# A minibinder against tRNA s(4)U8 sulfurtransferase

The binder covers a target helix whose exposed aromatic side chains lie among acidic ones, along with a neighbouring strand bearing glutamate and lysines. The target is tRNA s(4)U8 sulfurtransferase from Euryarchaeota. All structures and outcomes here are computed predictions, unconfirmed by experiment.

Target sequence: MFWAHIKLFKSILIPFIMEQMKEFLLVTTPTARQFDGIWEVEWALEGEIFEIKKTKFKGVLLVKCKNAKKAANMLRDYETSAIHRVLPFDRYINTDMNLITVEATDVALPKIFKSDTFAVRCKKRGKANFKSQDIEREIGAKIVEATGAKVNLEDPDIKVIIQVIDKKTGISVLKREEIIRKDVLEEDADSF

Starting binder: MRRARRIRIRRALVKLYRIMLRRAIRLYRGDDDDEDDPEDLLEMMRRGRKFLRRRLRRALRRAR

The predicted pose of the binder on its target:
């Protein structure tokens, strides 16, 4: 009888819960503070359905969740000391320059209007066979062609953010006010 | 101990317990288990003790 309940839990409830987690956000930390950052995410997101995945790059974490923007805002509001950035993805895809270009443009078009300024920023980690500058230029050109919006690299209204994480790539199109930057604070001030 | 302090401490302990349980379930499930080696688990626990100490001190100060 108890084994039937365990089997039902494993075969039905776990897959159902995992199917609800289809969105991702990026959390970055100093390499030496990665586990501090993991604890801060765990504490901040209590009550949510999520899973923290370490990448092969120390200090680069993925959070699989139901609603990446909600989770990112919860982390924005939570007092942290070991987190640099929190970046919700609009898309999380296989790393391929053509696919990234299509998907980034598709996400950007309904968000970027002729009156806006924008910039494309790519951070590449791993062995992808394209340069960050090439994908930035190509996506930028397609957005200008489709929208007429102007590029402003220093203070854009909207950022198109490409995070290449080896074989996977996250894409975020965010307004200036949606970008989350956090302060990393000195540790051990309360050791006594 | 005042009631407000006791409630804050209890909440912190419940949060810690749930976090530890989620980590244990993750290891049991074996999903990406090659990335959660024993040395990483030990470092996670070491940082967790430090993290909890800070949260408990903060909770005690606020309840004062």
């Amino acid at each position: 009888m108890f084994w039937a309940h365990i089997k039902l839990f494993k075969s039905i409830l776990i897959p159902f819960i995992m199917e609800q987690m289809k969105e991702f956000l990026l959390v970055t930390t100093p390499t030496a503070r990665q586990f501090d950052g993991i604890w801060e995410v765990e504490w901040a997101l209590e009550g949510e359905i999520f899973e923290i995945k370490k990448t092969k790059f120390k200090g680069v974490l993925l959070v699989k969740c139901k609603n990446a923007k909600k989770a990112a805002n919860m982390l924005r509001d939570y007092e942290t000391s070991a987190i640099h950035r929190v970046l919700p993805f609009d898309r999380y895809i296989n790393t391929d320059m053509n696919l990234i270009t299509v998907e980034a443009t598709d996400v950007a078009l309904p968000k970027i209007f002729k009156s806006d300024t924008f910039a494309v920023r790519c951070k590449k980690r791993g062995k992808a066979n394209f340069k960050s500058q090439d994908i930035e230029r190509e996506i930028g050109a397609k957005i200008v062609e489709a929208t007429g919006a102007k590029v402003n690299l220093e203070d854009p209204d909207i950022k198109v953010i490409i995070q290449v994480i080896d074989k996977k790539t996250g894409i975020s199109v965010l307004k200036r006010e949606e970008i989350i930057r956090k302060d990393v604070l000195e540790e051990d001030a309360d050791s006594f | 101990m005042r009631r407000a302090r006791r409630i804050r401490i209890r909440r912190a302990l419940v949060k810690l317990y749930r976090i530890m349980l989620r980590r244990a379930i993750r290891l049991y499930r074996g999903d990406d288990d090659d990335e959660d080696d024993p040395e990483d688990l030990l470092e996670m626990m070491r940082r967790g003790r430090k993290f909890l100490r800070r949260r408990l001190r903060r909770a005690l100060r606020r309840a004062r």

The binder has 64 residues, with two helices joined by an acidic loop. Its Leu16, Ile19, Met44 and Phe51 surround the target's Trp39, while its arginines and lysines reach for nearby carboxylates. Each round alters the best design so far, called the incumbent.

## 1. Position 28

Phenylalanine in place of Tyr28 scores far above the starting design and becomes the incumbent. The tyrosine, in the first helix, rests against the target's Lys10 and hydrogen bonds to it, whereas phenylalanine lacks the hydroxyl and has no lasting partner. Elsewhere, binder Arg23 gains a hydrogen bond to the backbone of target Ile52, and binder Glu35 settles against target Thr55 and Lys56. The benefit may therefore be indirect, arising from a shift in how the binder sits.

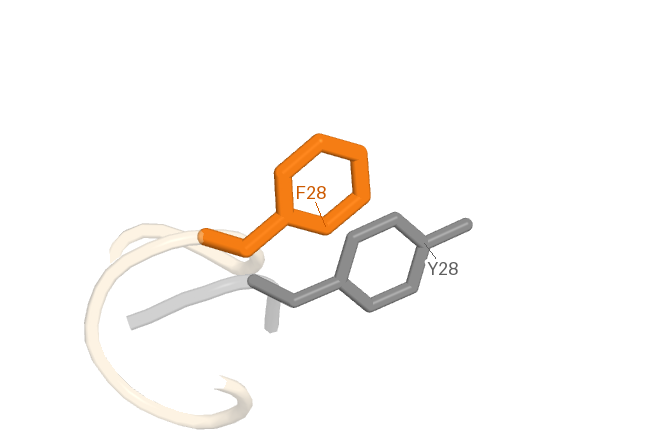
Phenylalanine (orange) in place of Tyr28 (gray), with the old binder laid onto the new pose; target residues, blue in other close-ups, are too distant to draw. Throughout, dashed lines are the polar contacts of just the one model drawn; the discussion ignores those that don't recur across predictions.

## 2. Positions 19 and 22

With leucine in place of Ile19 and isoleucine in place of Arg22, the design scores far below the incumbent. In the first helix, Ile19 fits against the target's Trp39, Glu42 and Trp43, and Arg22 forms a salt bridge with that same glutamate. The variant cannot be placed reliably on the target. Altered shape, lost charge or both could be responsible.

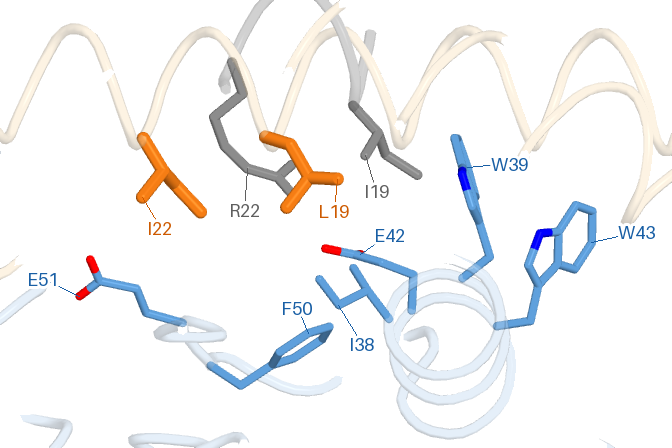
Leucine in place of Ile19 and isoleucine in place of Arg22, near target Trp39, Glu42 and Trp43.

## 3. Position 33

Serine in place of Asp33 scores below the incumbent. This loop aspartate lies against the target's Lys53 in a salt bridge, while the neutral serine makes no persistent contact. The contacts that binder Arg23 and Glu35 gained in round 1 also disappear, suggesting that the charge pair helps hold the loop beside the target strand.

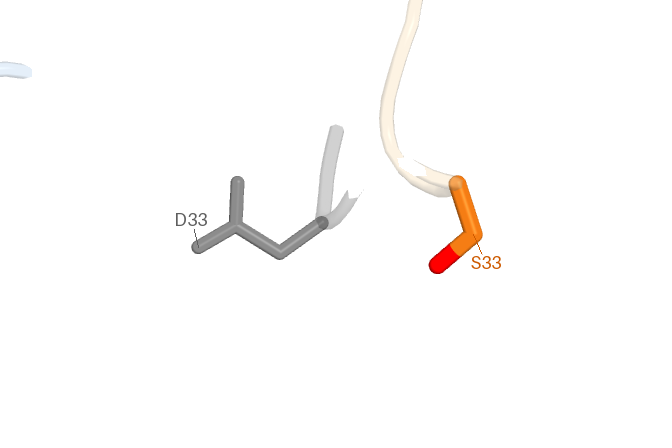
Serine in place of Asp33, with the old binder laid onto the new pose and no target residue near enough to draw.

## 4. Position 19

The variant with arginine in place of Ile19 scores below the incumbent. Arginine makes a salt bridge with the target's Glu42 but gives up isoleucine's packing against target Trp39 and Trp43, and the binder loop loses polar links to the strand. An added charge pair seems a poor exchange for nonpolar cover over the tryptophans.

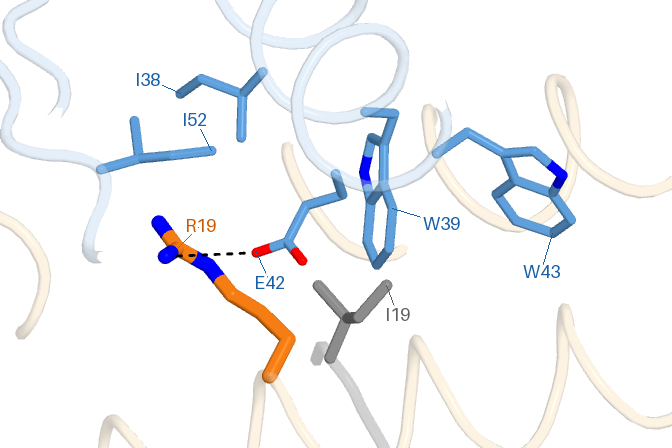
Arginine in place of Ile19, with target Trp39, Glu42 and Trp43.

## 5. Position 31

Leucine in place of Asp31 gives a design that scores below the incumbent. The loop aspartate sits near the target's Glu51, so removing its charge might be expected to ease repulsion. Leucine finds no stable partner, however, and the loop loses its salt bridge to target Lys53 and its hydrogen bond to target Lys54. Those losses may outweigh new contacts along the binder's first helix.

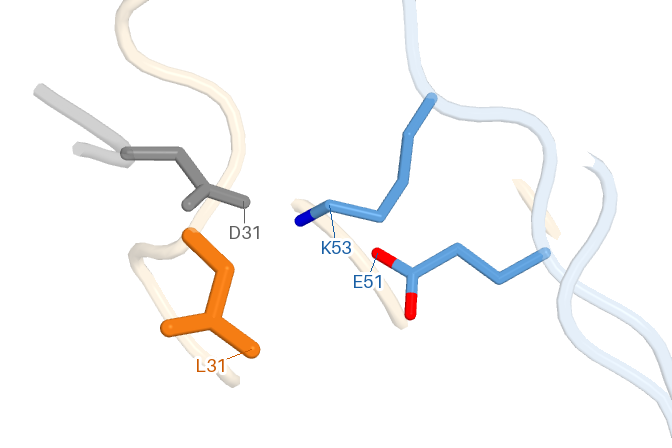
Leucine in place of Asp31, beside target Glu51 and Lys53.

## 6. Positions 15 and 23

Together, tryptophan in place of Lys15 and leucine in place of Arg23 score far below the incumbent. Both sit in the first helix, where Lys15 lies against target Trp43 and pairs with target Glu46, and Arg23 hydrogen bonds to the backbone of target Ile52. No dependable bound arrangement emerges. Losing positive charge beside an acidic surface is a plausible cause, as is tryptophan's bulk, but the changes cannot be judged separately.

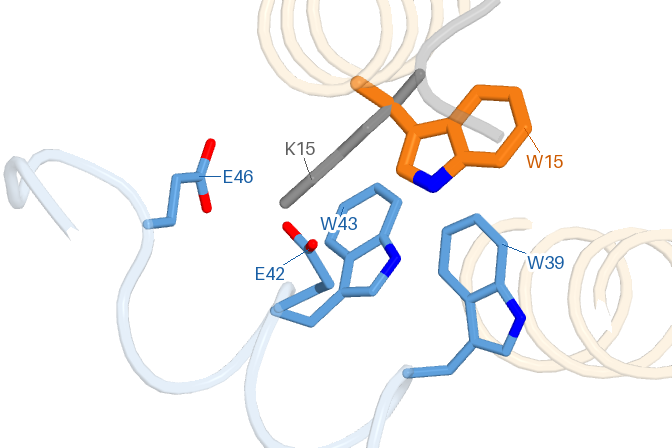
Tryptophan in place of Lys15, with target Trp39, Glu42, Trp43 and Glu46.

## 7. Position 51

Tyrosine in place of Phe51 scores far below the incumbent. From the second helix, either ring contacts the target's Trp39, Glu40 and Trp43, and tyrosine adds a hydrogen bond to target Tyr78. In the binder loop, Asp34 approaches the like charge of target Glu51, and Glu35 loses its backbone hydrogen bond to target Lys54. Partly burying a hydroxyl may be costly, but the local contacts do not explain so large a drop.

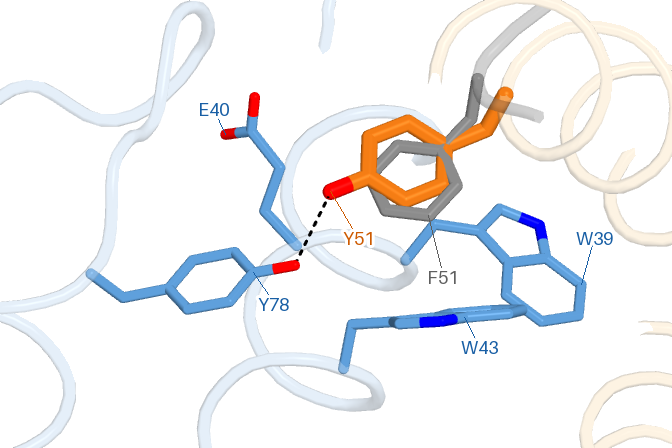
Tyrosine in place of Phe51, among target Trp39, Glu40, Trp43 and Tyr78.

## 8. Position 44

With isoleucine in place of Met44, the binder scores far below the incumbent. This second-helix methionine nestles among the target's Phe35, Ile38 and Trp39, with a backbone hydrogen bond to the tryptophan. The variant's position on the target is uncertain. Isoleucine is also nonpolar, but it is shorter and branches near the backbone, so it probably cannot follow the contour that flexible methionine fits.

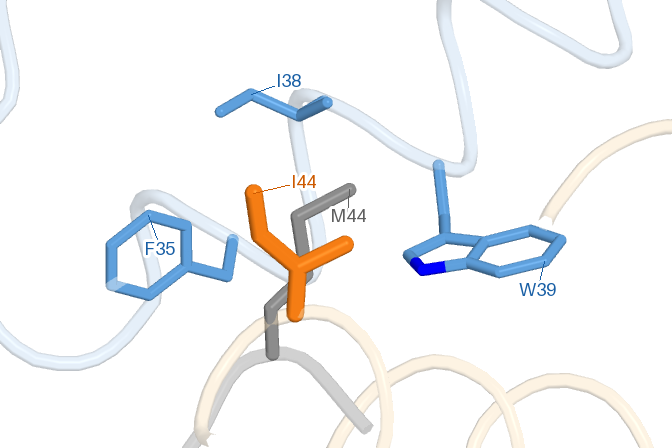
Isoleucine in place of Met44, with target Phe35, Ile38 and Trp39.

## 9. Position 54

Glutamate in place of Arg54 scores below the incumbent. The arginine, on the second helix, lies near the target's Arg33, yet reversing its charge produces no lasting contact. Meanwhile binder Met20 leaves target Trp39, and binder Asp33 loses its salt bridge to target Lys53, although new packing appears along the first helix. The largely acidic surroundings may matter more than the neighbouring positive charge.

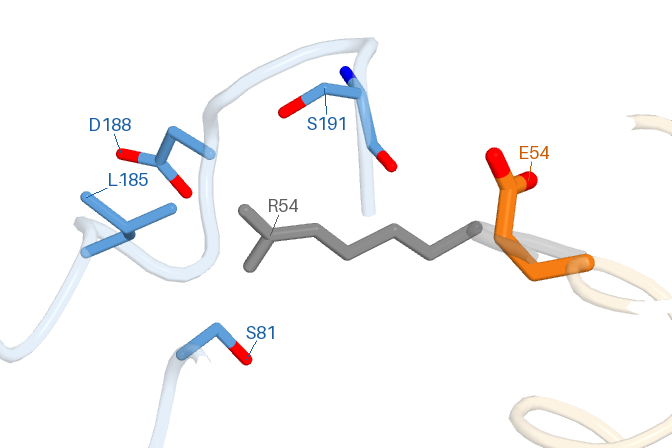
Glutamate in place of Arg54, with target Ser81, Leu185, Asp188 and Ser191.

## 10. Position 34

The design with serine in place of Asp34 scores above the incumbent and replaces it, carrying Phe28 along. The loop aspartate only grazes the target's Ile52 and Lys54, and serine merely brushes the latter. These contacts do not account for the gain. One possibility is that a small neutral residue relieves charge crowding within the very acidic loop.

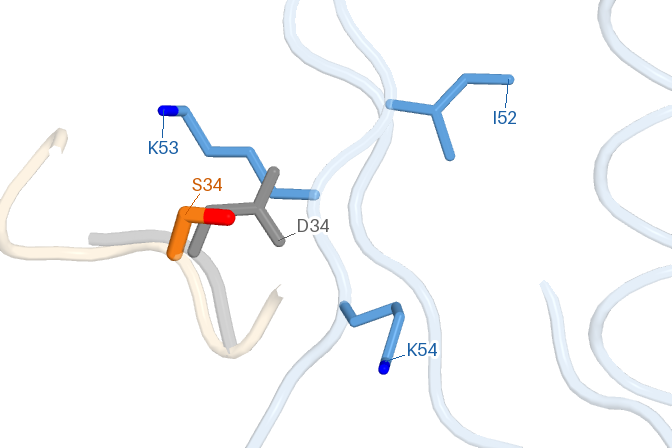
Serine in place of Asp34, alongside target Ile52, Lys53 and Lys54.

## 11. Position 47

Alanine in place of Arg47 scores below the new incumbent. Although close to the target's Arg33, this second-helix arginine forms salt bridges with target Asp36 and Glu187 and leans on target Phe35. Alanine keeps only the contact with the ring. Binder Lys50 takes over the acidic partners, apparently without making up the loss.

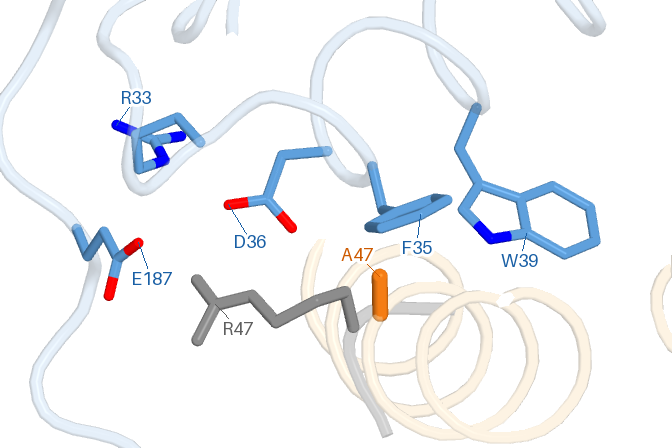
Alanine in place of Arg47, with target Arg33, Phe35, Asp36 and Glu187.

## 12. Positions 48 and 58

The combination of glutamate in place of Gly48 and alanine in place of Arg58 scores far below the incumbent. On the second helix, Gly48 just reaches the target's Trp39, and Arg58 lies against target Glu79 in a salt bridge. The prediction yields no trustworthy placement for the variant. Glutamate may crowd the tryptophan, and alanine cannot maintain the charge pair, but neither effect is isolated.

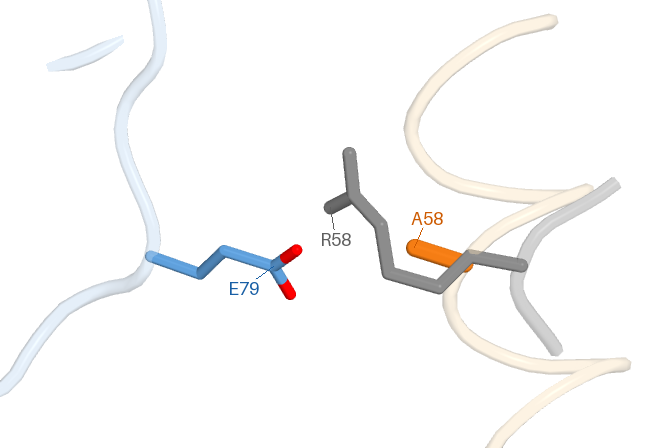
Alanine in place of Arg58, near target Glu79.

## 13. Positions 22 and 23

With alanine in place of Arg22 and leucine in place of Arg23, the design scores far below the incumbent. The first helix loses its salt bridge to target Glu42 and the hydrogen bond from position 23 to the backbone of target Ile52, and neither replacement holds a contact. Binder Leu16 and Met20 also come away from target Trp39. One or both arginines may help seat the helix over the aromatic patch.

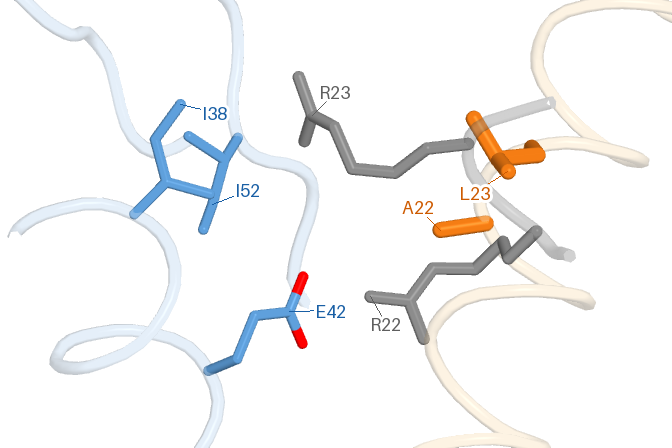
Alanine in place of Arg22 and leucine in place of Arg23, with target Ile38, Glu42 and Ile52.

## 14. Position 55

Glutamine in place of Arg55 scores below the incumbent. At this second-helix position, both residues rest on the target's Trp43 and hydrogen bond to its Tyr78, so the direct contacts leave the result unexplained. Polar contacts reshuffle along the first helix, and binder Leu52 parts from target Trp43. That lost packing, or the reduced positive charge, may contribute.

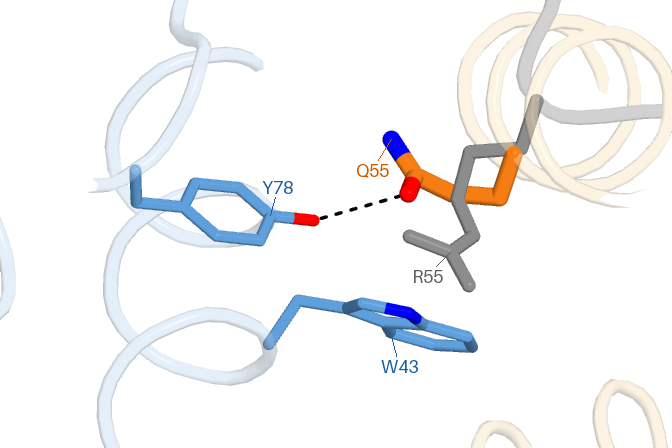
Glutamine in place of Arg55, beside target Trp43 and Tyr78.

## 15. Positions 35 and 43

Together, glycine in place of Glu35 and methionine in place of Glu43 score above the incumbent, and both are kept. In the loop, glycine gives up packing against the target's Lys54, Thr55 and Lys56 but retains the backbone hydrogen bond to Lys54. Binder Ser34 gains a backbone-to-backbone bond with that same lysine, while some first-helix contacts lapse, including the bond from Arg23 to target Ile52.

On the second helix, methionine meets target Phe35 as glutamate did. Glycine's flexibility may help the loop align with the strand, and methionine may suit the aromatic ring better, but neither can be credited alone.

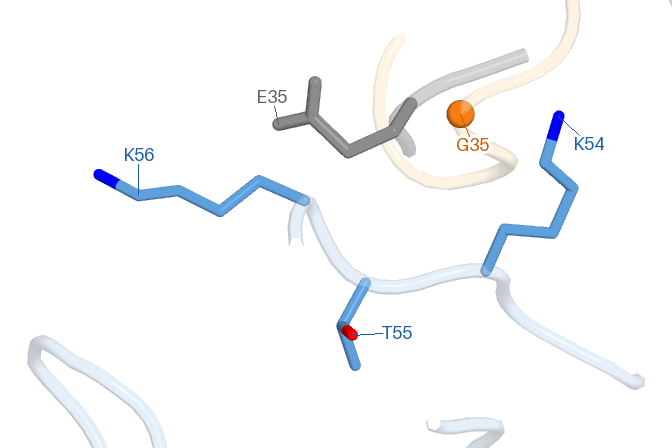
Glycine in place of Glu35, with target Lys54, Thr55 and Lys56.

## The resulting design

The best design overall comes from round 15 and scores far above the start, with a confidently predicted interface. It carries Phe28, Ser34, Gly35 and Met43.

Final binder: MRRARRIRIRRALVKLYRIMLRRAIRLFRGDDDSGDDPEDLLMMMRRGRKFLRRRLRRALRRAR

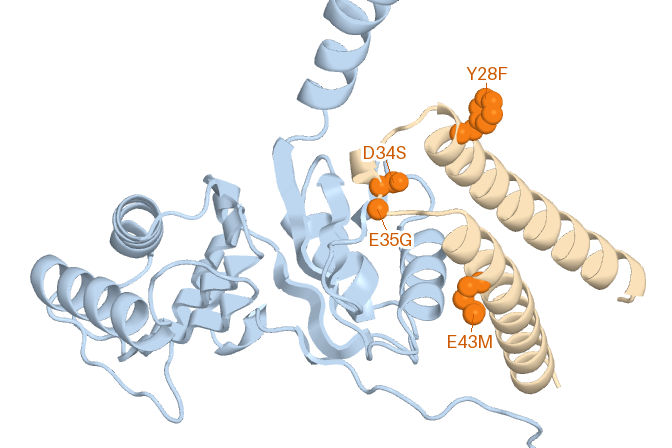
The final complex, with the target pale blue, the binder pale orange and side chains that differ from the start as orange spheres.

## What this target wants from a binder

The predictions favor closely fitted nonpolar side chains over the target's Phe35, Trp39 and Trp43. Binder Ile19, Met44 and Phe51 carry this core, supported by Leu16, Met20, Met43 and Leu52. Around it they favor positive charge, with binder Arg47 reaching target Asp36 and Glu187, and arginine retained at 54 and 55. Binder Lys15, Arg22 and Arg58 also pair with target glutamates, though their individual importance is unresolved.

In the binder loop, the predictions favor aspartate at 33 facing target Lys53, serine at 34, and backbone hydrogen bonding to target Lys54. Glycine at 35 is supported only together with methionine at 43. Just before the loop, phenylalanine is preferred to tyrosine at 28.

The binder changes they disfavor include arginine at 19, isoleucine at 44, tyrosine at 51 and leucine at 31. They also argue against removing a charge merely because a like charge lies nearby, as the changes at 31, 47 and 54 illustrate.